Nanobody variants against a bacterial DUF2795 domain-containing protein

The target is a DUF2795 domain-containing protein from bacteria.

Target sequence: MAKINPIQLQKHLGGVDYPASKRDLMAAAERNGADDDVRAALEALPDEEYRTPTDVSHALGGQARDRKDGRK

Starting nanobody, numbered sequentially rather than by an antibody scheme: QVQLQESGGGLVQPGGSLRLSCAASGFTLYNYIDSWVRQAPGEGREWVSSIYYSDGRAYYADSVKGRFTIARDNVKNTLYLLMDSLKSDDTAVYYCARLWFDGGYLFLSWGQGTQVTVSS

In silico complex, binder last:
Amino acid sequence: MAKINPIQLQKHLGGVDYPASKRDLMAAAERNGADDDVRAALEALPDEEYRTPTDVSHALGGQARDRKDGRK
Amino acid sequence: QVQLQESGGGLVQPGGSLRLSCAASGFTLYNYIDSWVRQAPGEGREWVSSIYYSDGRAYYADSVKGRFTIARDNVKNTLYLLMDSLKSDDTAVYYCARLWFDGGYLFLSWGQGTQVTVSS
Repeated sequence: MAKINPIQLQKHLGGVDYPASKRDLMAAAERNGADDDVRAALEALPDEEYRTPTDVSHALGGQARDRKDGRK
Repeated sequence: QVQLQESGGGLVQPGGSLRLSCAASGFTLYNYIDSWVRQAPGEGREWVSSIYYSDGRAYYADSVKGRFTIARDNVKNTLYLLMDSLKSDDTAVYYCARLWFDGGYLFLSWGQGTQVTVSS
């Protein structure tokens, strides 16, 4: 089990232009030297577009702030 | 803490089907995302599918869309991946993962993995 604080996560996503794809987030994490825990967490995200840095954090809790899943 | 254990992998011929299971135990979560991620020998991790606990929204990688179905049984606290029309490219160790947000922190738990081999 990995535990990632929000400051660490946002540090590794520095320089991302939003809205961002999952691919953009993973590329930024790679450039910013993210460890395997951060890379694994980003890999496990659904493949959708993230509008803000806060949306990345909230998507992981299933919060209702993101309605762009396209299922309806 | 949350513990995950995969099962259901095996050897199948191309065109075959398998159902993977991921049993979860530990404390109860009210908001989380469950995912399947696979890793072939010598390759990086590849995201396969995710499902939101809260509303059941499901997402699939393009490489598996139309062939794989993610499902969740909340009574059994078990995640499933139903795999149809399997191809040799689907050969990998399949991991389930659970992501949740608590106390300002992001948590990730992984299972041990289950091997799926598609070969004639």

All structures and binding effects described here are computed, and none is measured.

1. Problem: In the binder's CDR2, S50 hydrogen-bonds to the backbone of target A44 and touches P46. What does S50→Y do? Solution: Predicted binding is reduced, and the start remains the running best. The variant cannot be placed reliably, perhaps because tyrosine is too bulky for serine's space.

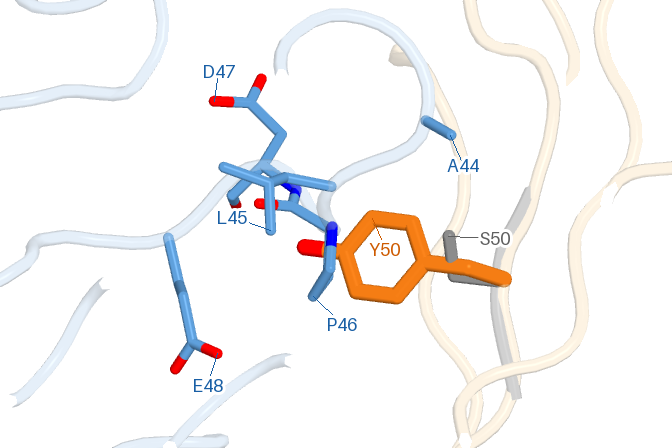
S50→Y overlaid on the earlier pose near target A44 and P46, with the old side chain gray, the new orange and target residues blue. In every panel, a dashed line is a polar contact in that particular model; some don't hold up in repeat predictions, and the text doesn't count them.

2. Problem: I33 in CDR1 touches target P46 and A59, while L108 in CDR3 touches target A40 and A41 and shares a backbone hydrogen bond with A2. How do I33→P and L108→I fare together? Solution: Predicted binding is greatly reduced. No dependable pose emerges. Proline may distort the backbone, but either replacement could be responsible.

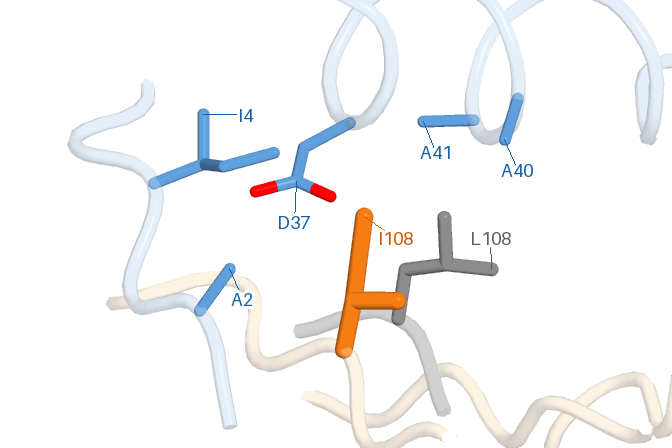
L108→I near target A2, A40 and A41.

3. Problem: What if L108, lying against target A40 and A41, is enlarged by L108→W? Solution: Predicted binding is improved, and this becomes the running best. Tryptophan keeps the backbone bond to target A2, contacts A2, K3, I4, D37, V38 and A41, and hydrogen-bonds to the D37 backbone. Its broad ring probably helps by bridging the target's strand and helix.

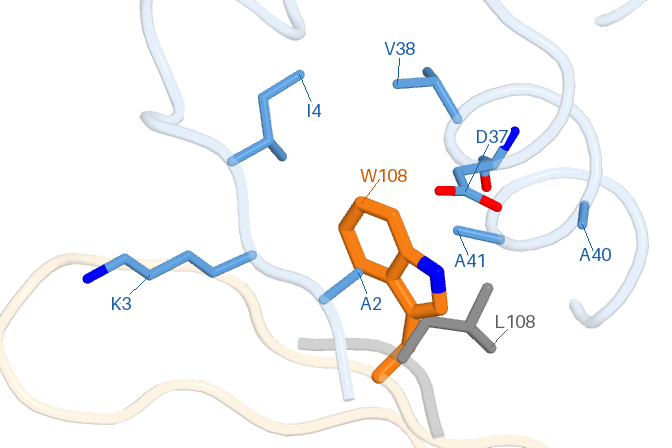
L108→W among target A2, I4, D37 and A41.

4. Problem: Y53 in CDR2 has no lasting contact with the target. Does Y53→A matter? Solution: Predicted binding is improved, so A53 is carried forward. Alanine makes no lasting contact either, but binder L29 and Y30 now reach target Q63, and binder N31 bonds to the backbone of target G62. Removing the ring may let CDR1 settle closer.

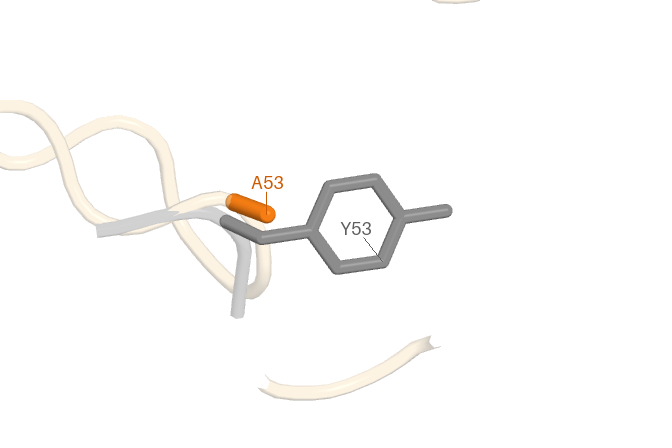
Y53→A with the old binder overlaid on the new pose and no target residue close enough to draw.

5. Problem: In CDR3, F101 rests on target S57 and L60, while D102 touches target Q63 and forms a salt bridge with R65. What follows from F101→L with D102→S? Solution: Predicted binding is sharply reduced. L101 touches target G61, S102 holds no steady contact, and CDR1 loses target Q63. The smaller hydrophobic surface and missing charge may both contribute.

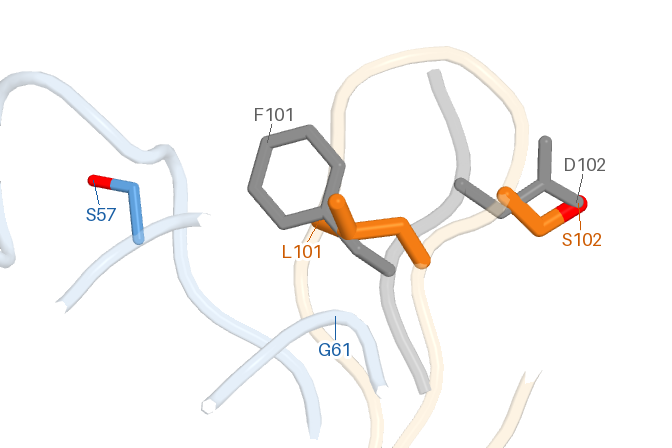
F101→L and D102→S near target S57 and G61, with the old binder overlaid on the new pose.

6. Problem: W108 spans target A2 to I4, D37, V38 and A41. With A53 present, what does W108→L do? Solution: It greatly reduces predicted binding. Leucine retains the backbone bond but lies against only target A40, and CDR1 loses hydrogen bonds to target G62 and Q63. In this background, the larger ring appears to steady the wider interface.

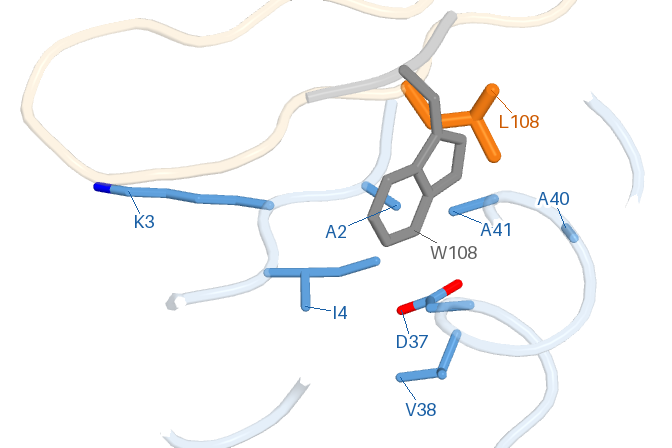
W108→L among target A2, I4, D37 and A40.

7. Problem: F27 in CDR1 has no regular target partner, whereas Y105 in CDR3 covers target K3 through P6. What comes of F27→K with Y105→N? Solution: Predicted binding is much reduced. N105 reaches only target N5, and CDR1 loses contacts with target G62 and Q63. Lost aromatic packing is a plausible cause, though K27 could also unsettle CDR1.

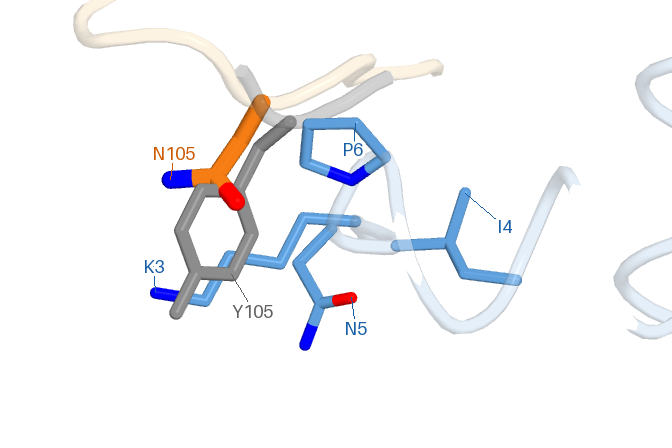
Y105→N beside target K3, I4, N5 and P6.

8. Problem: F101 meets target S57 and L60, and D102 meets target Q63 and R65. What if F101→E and D102→N shift the negative charge by one position? Solution: Predicted binding is strongly reduced. The binder's placement becomes uncertain. A charge beside hydrophobic target L60 could be costly, as could giving up the salt bridge.

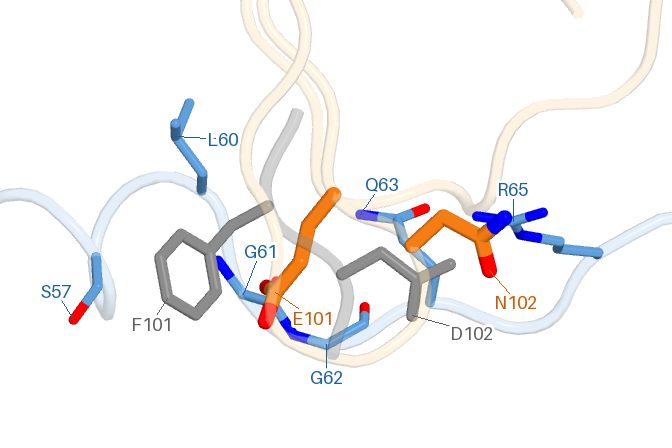
F101→E and D102→N overlaid on the earlier pose near target S57, L60, Q63 and R65.

9. Problem: Y52 in CDR2 touches target P46 and A59 and hydrogen-bonds to E48, while F101 lies on target S57 and L60. How does Y52→H with F101→V compare? Solution: The pair greatly reduces predicted binding. There is no trustworthy pose to inspect, but shrinking two aromatic residues may leave too little packing.

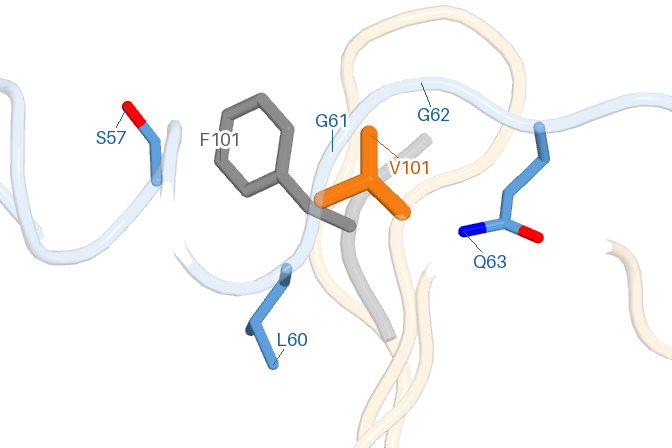
F101→V overlaid on the earlier pose near target S57 and L60.

10. Problem: F107 in CDR3 touches target M1 and K3, and W108 bridges the target's strand and helix. What is the effect of F107→Y with W108→L? Solution: Predicted binding is improved, and both replacements enter the running best. Y107 keeps the same partners, while L108 bonds to target A2 and touches A40 and A41. Binder I33 and Y52 gain target G62 as CDR1 releases target Q63. Since W108→L alone is harmful in variant 6, the credit appears to belong to Y107, although its own contacts do not explain why.

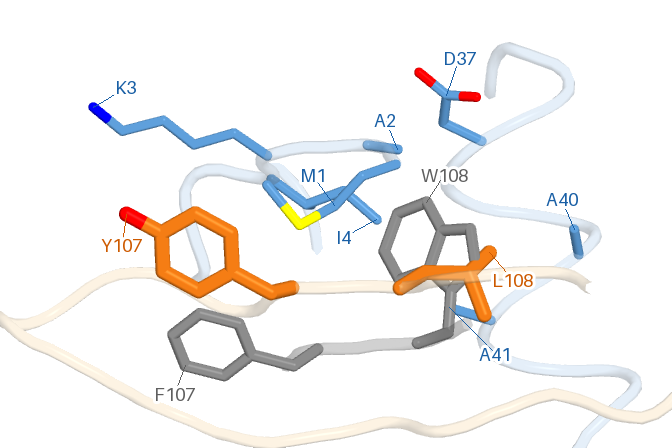
F107→Y and W108→L near target M1, A2, K3, A40 and A41.

11. Problem: G104 in CDR3 only grazes target P6. What happens with G104→Y? Solution: Predicted binding is reduced. The ring also just skims target P6, and binder F101 loses target G61. The loop may depend on glycine's flexibility or small size.

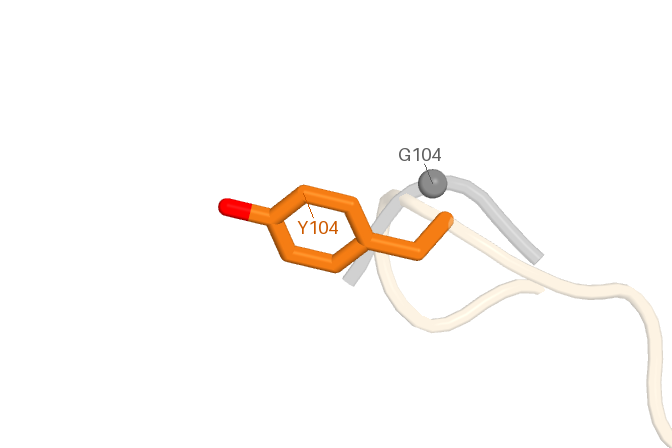
G104→Y, with no target residue close enough to draw.

12. Problem: I33 now sits against target P46 and G62. How does I33→H fare? Solution: Predicted binding is essentially unchanged, so I33 stays. Histidine hydrogen-bonds to the backbones of target A44, A59 and L60 and rests against L60. These bonds may only repay the cost of removing a polar ring from water.

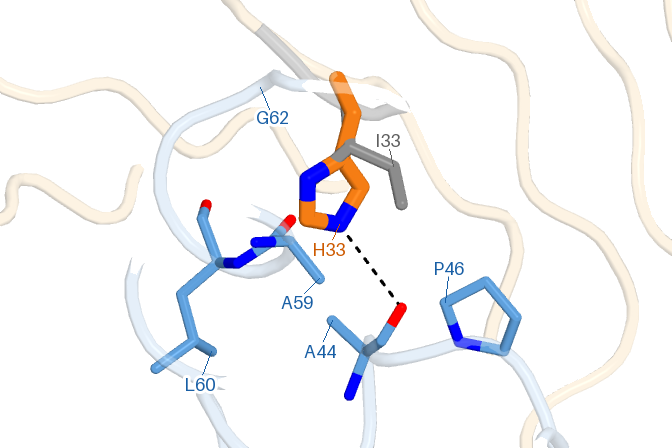
I33→H among target A44, P46, A59, L60 and G62.

13. Problem: D55 in CDR2 brushes target A64. What does removing its charge by D55→N do? Solution: It leaves predicted binding about unchanged, and D55 is kept. Asparagine makes only glancing contact with target A64 and R65, suggesting a position too peripheral for this replacement to matter.

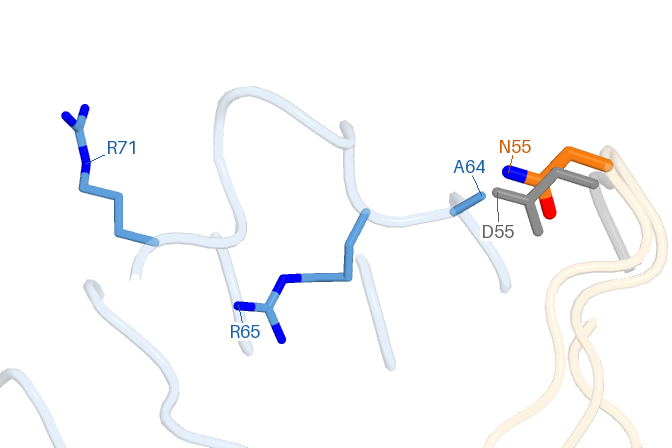
D55→N near target A64, R65 and R71.

14. Problem: Y52 now lies along the target loop at G62, Q63 and A64. What results from Y52→M? Solution: Predicted binding is reduced by a wide margin. Methionine leaves those partners and scarcely reaches target A59. A flexible chain seems a poor substitute for tyrosine's flat, polar-tipped ring.

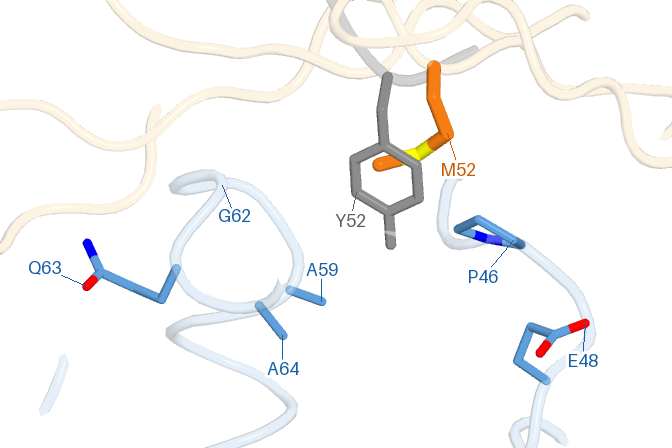
Y52→M near target A59, G62, Q63 and A64.

15. Problem: Y52 contacts target G62 to A64, and L108 contacts target A2, A40 and A41. How do Y52→F and L108→I perform together? Solution: Predicted binding is greatly reduced. F52 shifts to target P46 and A59, while I108 keeps the backbone bond but loses target A40. The missing hydroxyl, the altered branching or both could be at fault.

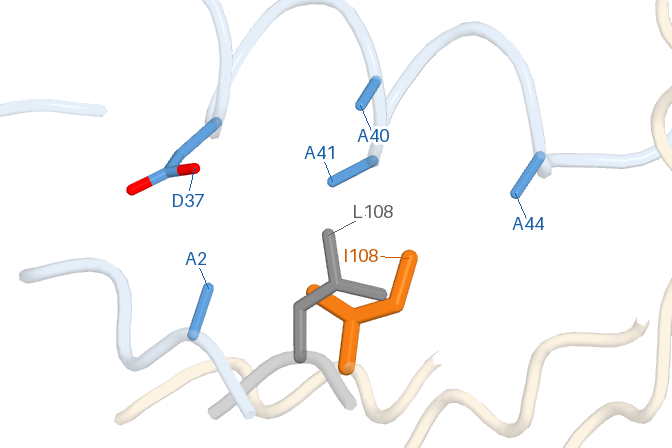
L108→I near target A2, A40 and A41.

16. Problem: In CDR2, S50 bonds to the backbone of target A44, and Y59 leans on target P46 and E48. What do S50→M and Y59→K bring? Solution: Predicted binding is heavily reduced. K59 forms a salt bridge with target E48 but leaves P46, and M50 touches target P46 without serine's hydrogen bond. Binder R45 swaps its salt bridge from target D36 to E43. The new charge pairs apparently cannot offset the disturbed fit.

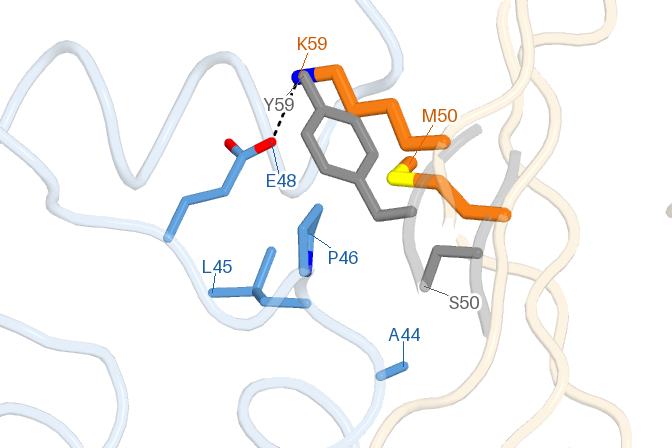
S50→M and Y59→K near target A44, P46 and E48.

17. Problem: N31 in CDR1 touches target G62, and W100 in CDR3 touches target M1. What about N31→L with W100→Y? Solution: Together they sharply reduce predicted binding. No reliable complex is obtained. Leucine may suit the target loop's polar backbone poorly, or tyrosine may cover the methionine less well.

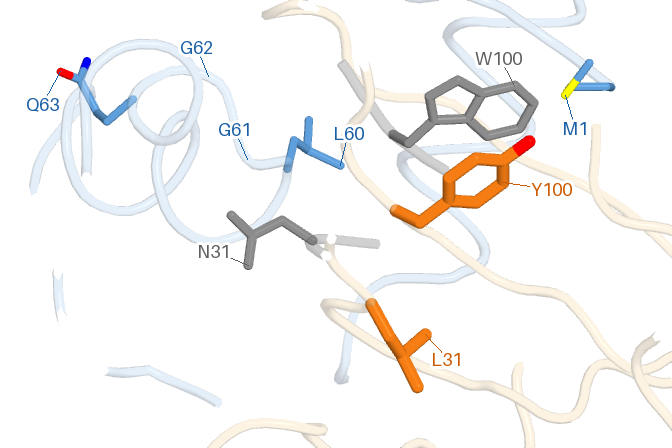
N31→L and W100→Y near target M1 and G62.

18. Problem: I33 contacts target P46 and G62, while L99 in CDR3 contacts target A41 and L60. Where do I33→R and L99→I lead? Solution: Predicted binding is greatly reduced. R33 bonds to the backbone of target A44 and lies along A44 to P46, but I99 hardly reaches the target, and binder R45 loses target D36 and A40. A bulky charge in a largely nonpolar site and looser packing at position 99 are both plausible causes.

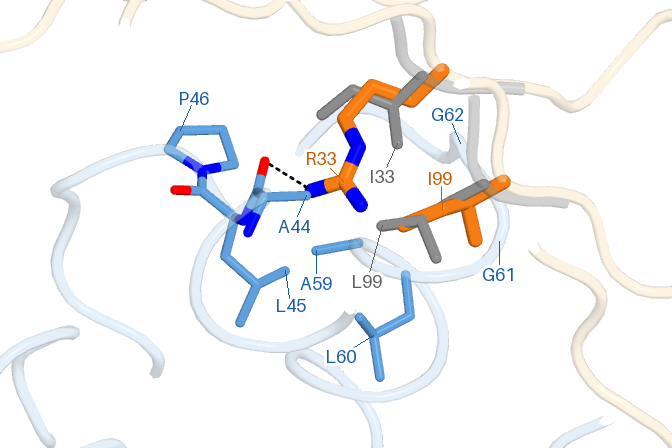
I33→R and L99→I near target A44, P46, L60 and G62.

The overall best is variant 10, which differs from the start by Y53→A and F107→Y. Its predicted binding is greatly improved over the start, and its interface is modelled with confidence.

Its sequence: QVQLQESGGGLVQPGGSLRLSCAASGFTLYNYIDSWVRQAPGEGREWVSSIYASDGRAYYADSVKGRFTIARDNVKNTLYLLMDSLKSDDTAVYYCARLWFDGGYLYLSWGQGTQVTVSS

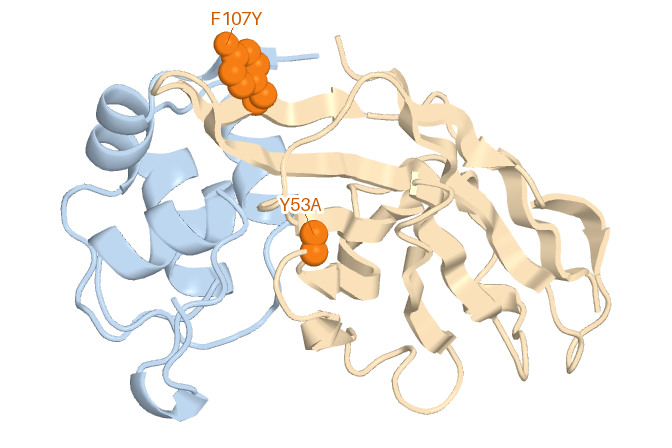
The whole final complex, with the target pale blue, the binder pale orange and binder A53 and Y107 as orange spheres.

What does this target want from a binder? The predictions favor a CDR3 that pairs with the target's first strand, through backbone bonds from L106 and L108 to target I4 and A2. Aromatic W100, F101, Y105 and Y107 cover the target's N-terminal stretch, while L99 meets target A41 and L60. Tryptophan is favored over leucine at 108 alongside F107, yet Y107 with L108 surpasses both combinations. Y107 with W108 is untested.

Around target A44 to E48, the favored design uses small hydrogen-bonding residues, S35 and S50, flanked by packing from I33, W47 and Y59. Framework R45 pairs with target D36. The predictions also favor tyrosine at 52 against target G62 to A64, and alanine over tyrosine at 53. Histidine at 33 and asparagine at 55 are tolerated without gain.

The predictions argue against tyrosine at binder positions 50 or 104 and methionine at 52. Shrinking the aromatics at 100, 101 or 105, removing the charge at 102, and placing proline or arginine at 33 or isoleucine at 108 also look unfavorable, though that evidence comes only from paired replacements.